# Notebook: a minibinder against a recombinase catalytic domain

Target: Resolvase/invertase-type recombinase catalytic domain-containing protein, from Actinomycetota

Target sequence: MQLRGLAFRAQRRSHRHRQATRKETTVWRVAIYAREAPGRAGQARLDRQVASLAAQVARQPGWCHVATYADQGAGAVRPGLSRMLADARSYFDLVVADGYGRLSPDHRELQALLAQLGGTGVQVVVLRPAAGRRFARLVANLALADLVGAAAR

Starting binder, the first baseline: MSRSRKNAEPASPGELERLFDLLLSLIYAARSRRAGRRAARRFRREALELGYTEIDVRPVMRRAFRAVS

Structure prediction before any mutation:
Amino acid sequence: MQLRGLAFRAQRRSHRHRQATRKETTVWRVAIYAREAPGRAGQARLDRQVASLAAQVARQPGWCHVATYADQGAGAVRPGLSRMLADARSYFDLVVADGYGRLSPDHRELQALLAQLGGTGVQVVVLRPAAGRRFARLVANLALADLVGAAAR
Amino acid sequence: MSRSRKNAEPASPGELERLFDLLLSLIYAARSRRAGRRAARRFRREALELGYTEIDVRPVMRRAFRAVS
């Protein structure tokens, strides 16, 4: 028997932030999507973008960071985005990014991506750095409420 | 009057942008106009519970629905 969720349930990019909690039965699996320009400077900004989003996710009760998808460049082929879309039904419930433009610079493509993810039951949440505690709490409340509402649907 | 002053603080301009982005995410994920309105009402309710004010939340909602219309 394969324990399906060991890595995704307990996985935090860093370590055992794992403390004795009794909420293991309600864990929302979170994927991060990040994108920056090509090149070494772009890679450095990409790493910072991922770290910032991961820190925000780690502060959310009941959220578990299970995957990170990343791209450099805005061309038609974005392998990180393609893998994220392929995994969406199986591996995570939420996608977080720090802006709509990370998912797509093209408005029509963005609408199509959001519809595709929504059709699979995956919600996209935009988190910007330095959002503050009450905003992070709002995100957590809405993501949980939306998932419960989607299940009732 | 303490019942109306639950340490509610005005949102900074940056926080207003985050509220707008979040609400837009919820509306775009909705599969119908009705579902989008339900998401927006839930957003409002939850924001007010966390100490955001009507003065900040109402313009955010108006801006979001203008953006998707």

Every structure and outcome below is computed by a structure prediction model, and none has been tested by experiment.

## 1. L24V, R31K

This candidate makes two changes to the binder. L24, on helix 1, packs against the target's Y100; R31, in the loop after it, has no steady target contact.

L24V with R31K vs the baseline (predicted binding): a tie. The baseline stays.

The model places neither new side chain dependably. Both changes are mild: valine is still hydrophobic and lysine still positive, which probably explains the small effect.

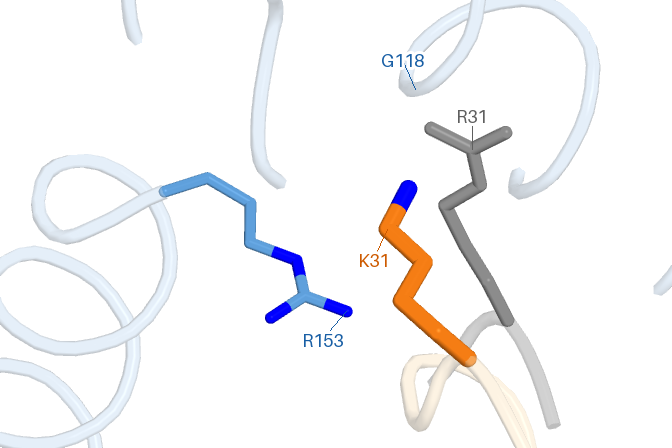
Close-up of R31K, with the old side chain gray, the new one orange and the target's G118 and R153 blue. Here and below, any dashes link polar atoms that lie close in one sampled model; a bond that most other predictions lack is treated as absent in the text.

## 2. E9R, R31Q

E9 sits in the binder's N-terminal loop, where its backbone hydrogen-bonds to the target's R134. R31 again starts without a steady contact.

With E9R and R31Q, this binder is predicted to grip the target about the same. The baseline stays.

R9 keeps the backbone hydrogen bond and its side chain packs on R134, while Q31 finds nothing steady. The new packing may be offset by two positive charges sitting close together.

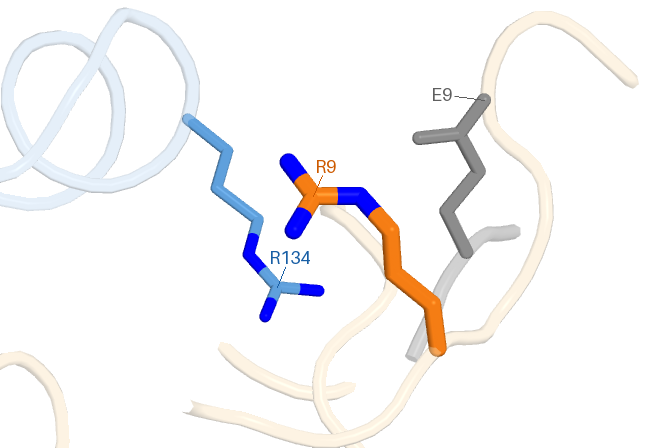
Close-up of E9R beside the target's R134.

## 3. Y28W

Y28, on helix 1, packs on the target's L114. The change swaps one aromatic side chain for a larger one.

In simulations of the complex, the Y28W variant is predicted to bind as favorably as the baseline, which stays.

W28 loses the L114 contact and makes only a slight one with the target's Q111. The contacts alone don't explain why this costs nothing.

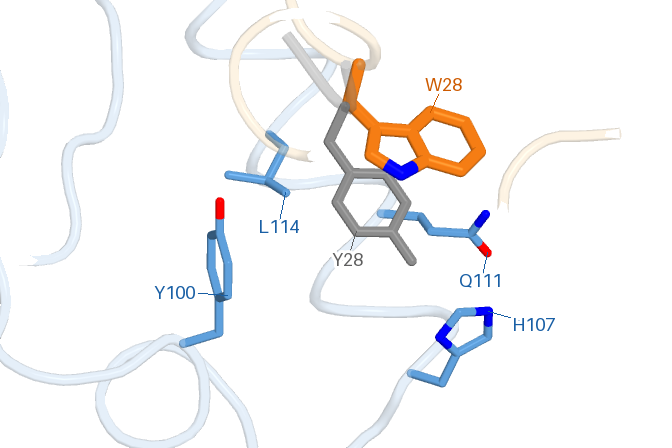
Close-up of Y28W, with the target's Y100, H107, Q111 and L114.

## 4. R42I, A47I

Both changes fall on helix 2. R42 packs on the target's L142 and forms a salt bridge with its D146; A47 packs on the target's L138.

R42I with A47I vs the baseline: predicted weaker. The baseline stays.

Neither isoleucine gets a dependable placement. Isoleucine has no charge to pair with D146, a plausible part of the loss, but the two changes came together and the blame can't be divided.

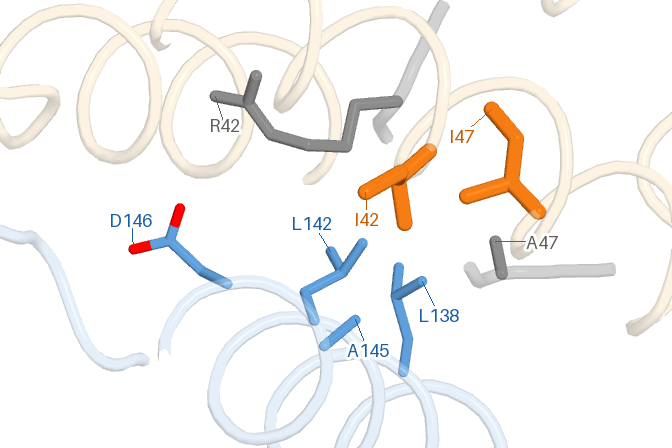
Close-up of R42I and A47I, with the target's L138, L142, A145 and D146.

## 5. L26V

L26, on helix 1, only grazes the target's Q123 and L142. Valine is slightly smaller and equally nonpolar.

The predicted effect of L26V on binding is null. The baseline stays.

V26 has no reliable pose. With so little contact to begin with, there was probably little to lose.

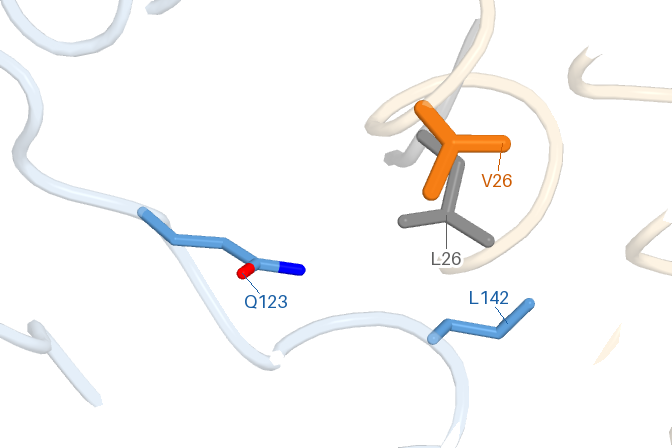
Close-up of L26V, with the target's Q123 and L142.

## 6. D21S, L24F

D21, on helix 1, is busy: its backbone hydrogen-bonds to the target's Y100, and the residue also packs on V126 and forms a salt bridge with R128. L24 packs on Y100.

The D21S, L24F variant is predicted to lose affinity for the target. The baseline stays.

The model is unsure where S21 and F24 go. Serine is uncharged and can't replace the salt bridge, which may contribute, but F24 could equally be at fault.

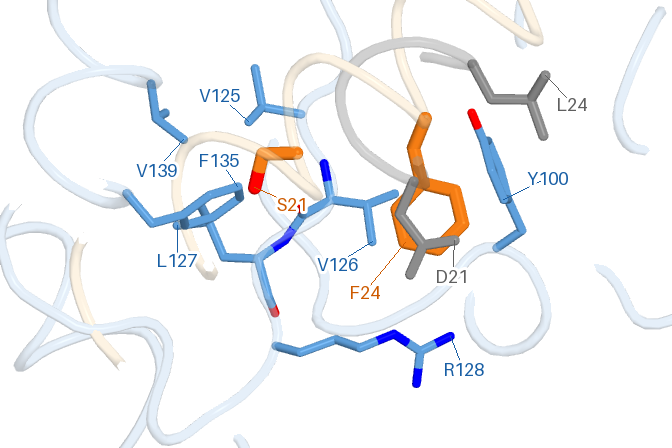
Close-up of D21S and L24F laid onto the earlier design's pose, with the target's Y100, V125, V126, L127, R128, F135 and V139.

## 7. R42Y, F43I

R42 returns, this time with its helix 2 neighbor F43. R42 packs on the target's L142 and pairs with D146; F43 also packs on L142.

R42Y with F43I vs the baseline (predicted binding): advantage to the baseline, which stays.

Neither new side chain is placed with confidence. As with R42I, the positive charge facing D146 is gone, a possible cause, though F43I may share the blame.

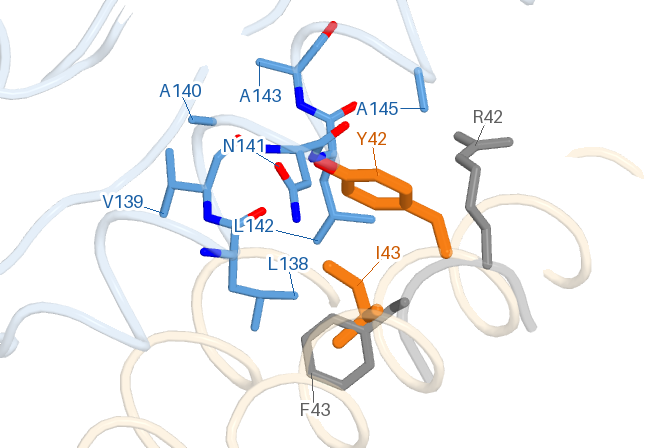
Close-up of R42Y and F43I laid onto the earlier design's pose, with the target's L138, V139, A140, N141, L142, A143 and A145.

## 8. Y52V

Y52 lies in the loop after helix 2. It packs on the target's R134, and its side chain hydrogen-bonds to the backbone of F135.

With Y52V, this binder is predicted to grip the target worse. The baseline stays.

V52 has no trustworthy pose. Valine's side chain can't hydrogen-bond and is smaller than tyrosine's, so both contacts are probably weakened or lost.

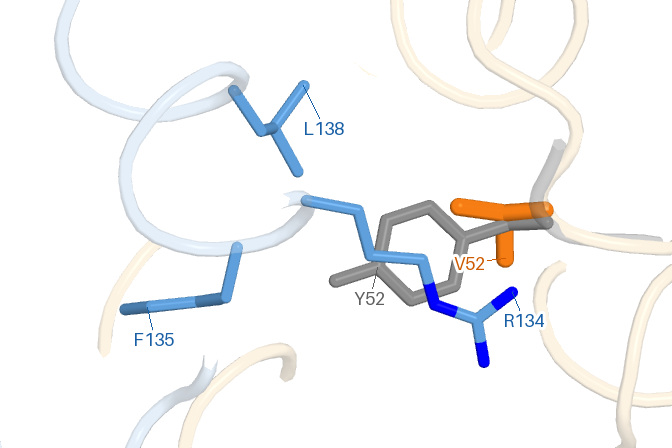
Close-up of Y52V laid onto the earlier design's pose, with the target's R134, F135 and L138.

## 9. L26V, A47H

L26V reappears, now joined by A47H. L26 grazes the target's Q123 and L142; A47, on helix 2, packs on L138.

In simulations of the complex, the L26V, A47H variant is predicted to bind less favorably than the baseline, which stays.

Neither residue is placed dependably. L26V alone made no predicted difference, so suspicion falls on A47H: a bulkier, polar histidine probably suits the spot by L138 poorly.

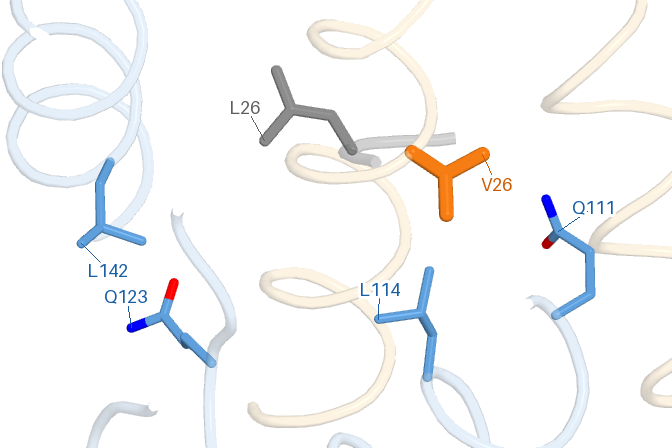
Close-up of L26V, with the target's Q111, L114, Q123 and L142.

## 10. E46D

E46, on helix 2, hydrogen-bonds to the target's N141 and packs on L142. Aspartate keeps the negative charge on a shorter side chain.

E46D vs the baseline: predicted equivalent. The baseline stays.

D46 has no clear pose, so the contacts can't show whether the hydrogen bond survives. The retained charge may help explain the tie.

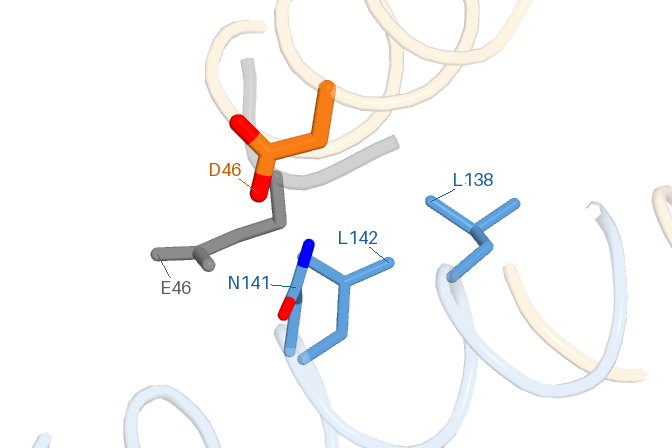
Close-up of E46D, with the target's L138, N141 and L142.

## 11. R18L

R18, on helix 1, packs on the target's R128, A131 and F135. The change replaces a positive side chain with a nonpolar one.

The predicted effect of R18L on binding is favorable. L18 is carried forward in the new baseline.

L18 keeps all three contacts and adds V126 and A130. A nonpolar side chain likely suits this mostly hydrophobic patch better than a charged one.

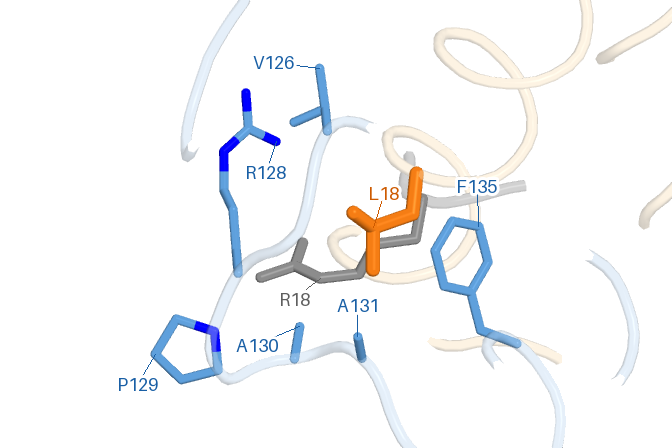
Close-up of R18L, with the target's V126, R128, P129, A130, A131 and F135.

## 12. E15Y, E46D

E15, on helix 1, forms a salt bridge with the target's R134. E46D returns with it; in this baseline E46 packs on L142.

The E15Y, E46D variant is predicted to lose a great deal of affinity for the target. The baseline stays.

Both new residues lack a confident pose. E46D alone tied against the earlier baseline, so E15Y is the likelier culprit: tyrosine has no negative charge to offer R134.

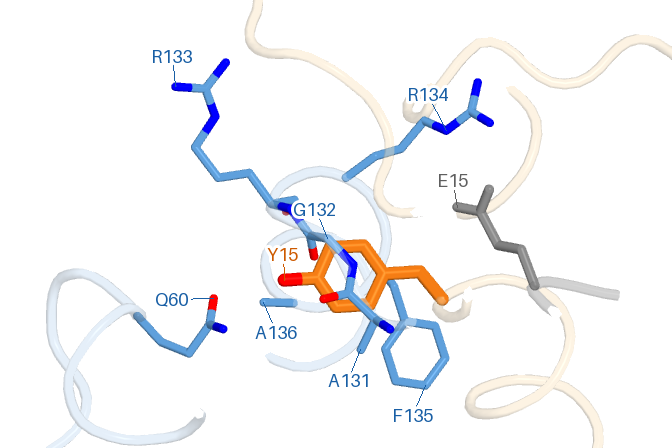
Close-up of E15Y laid onto the earlier design's pose, with the target's Q60, A131, G132, R133, R134, F135 and A136.

## 13. F43W

F43, on helix 2, packs on the target's L138 and L142. Tryptophan is larger but still aromatic.

F43W vs the baseline (predicted binding): a tie. The baseline stays.

W43 keeps L142 and drops L138. Retaining a large aromatic against L142 may be enough to hold the balance.

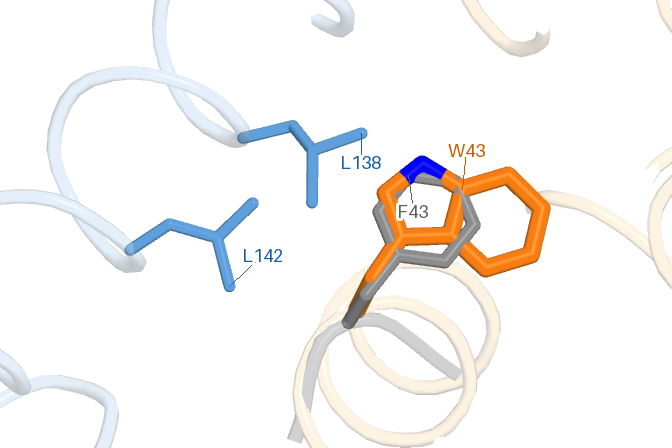
Close-up of F43W, with the target's L138 and L142.

## 14. D21Y

D21 still uses its backbone to hydrogen-bond to the target's Y100, while packing on Y100 and V126 and pairing with R128. This change trades the acid for an aromatic.

With D21Y, this binder is predicted to grip the target far better. Y21 joins L18 in the new baseline.

The pose shifts. Y21 packs on Y100, L110 and L114; L18 gains Y100, L24 gains Q111, and L22's backbone now hydrogen-bonds to Y100. Y28 loses its contacts with Q111, and the R128 salt bridge goes. The broader aromatic and hydrophobic packing probably outweighs these losses.

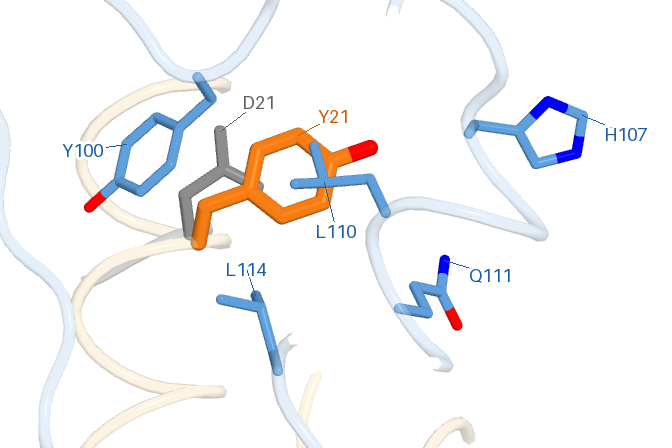
Close-up of D21Y, with the old binder laid onto the new pose and the target's Y100, H107, L110, Q111 and L114.

## 15. E9V, L22F

E9's backbone hydrogen-bonds to the target's R134. L22, on helix 1, does the same with Y100 and packs on F135, L138 and L142.

In simulations of the complex, the E9V, L22F variant is predicted to bind more favorably than the baseline. Both changes are carried forward.

Both backbone hydrogen bonds persist. F22 adds V125 and V139, and E46 gains L138 and N141, while A47 loses L138. The larger nonpolar F22 is a plausible source of the gain, but E9V was never tested alone.

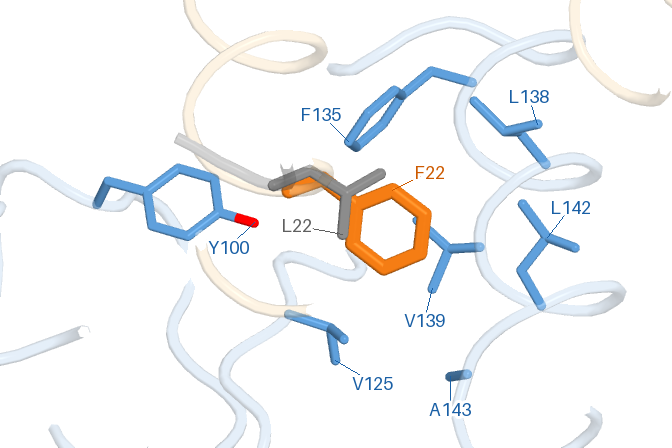
Close-up of L22F, with the target's Y100, V125, F135, L138, V139, L142 and A143.

## 16. A29S

A29, near the end of helix 1, packs on the target's Q123. Serine is nearly as small but polar.

A29S vs the baseline: predicted equivalent. The baseline stays.

S29 packs on G121 instead of Q123. One small contact replaces another, which fits the tie.

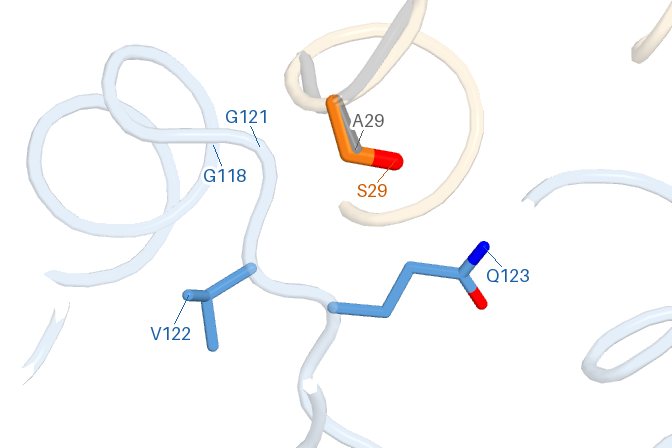
Close-up of A29S, with the target's G118, G121, V122 and Q123.

## The overall best

The best candidate is the baseline set in trial 15, carrying E9V, R18L, D21Y and L22F. It is predicted to bind far better than the starting design.

Final sequence: MSRSRKNAVPASPGELELLFYFLLSLIYAARSRRAGRRAARRFRREALELGYTEIDVRPVMRRAFRAVS

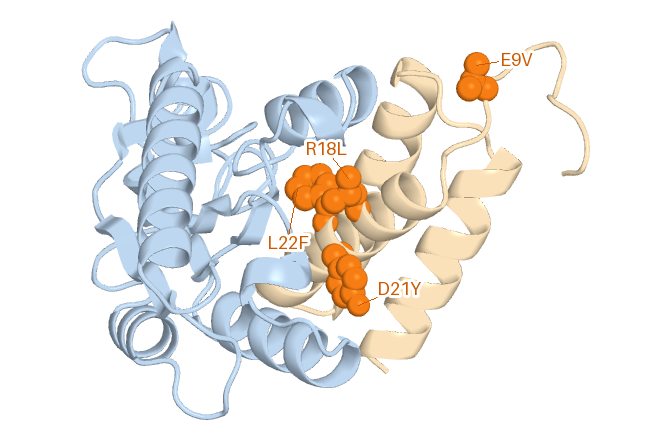
The whole final complex, with the target pale blue, the binder pale orange and the side chains that differ from the start shown as orange spheres.

## What this target wants from a binder

The predictions favor a nonpolar face on helix 1. Position 18 favors leucine over arginine, against the target's A131 and F135. Position 21 favors a large aromatic that reaches Y100, L110 and L114; serine there came with a predicted loss, though alongside L24F. Position 22 probably wants a bulky nonpolar side chain among F135, L138 and L142, with the doubt that E9V came too.

Around that face, charge matters. An acid at 15 appears important opposite R134, and a positive residue at 42 seems to suit D146, though both R42 changes had company. Y52 is worth keeping for R134 and F135. Position 43 accepts phenylalanine or tryptophan, and position 47 is probably best left small, though neither larger residue was tried there alone.

Positions 26, 28 and 29 tolerate the modest swaps tried, as does 46 when it stays acidic. What the predictions warn against is removing a charge that pairs with the target, unless, as at 21, the new side chain brings substantial packing of its own.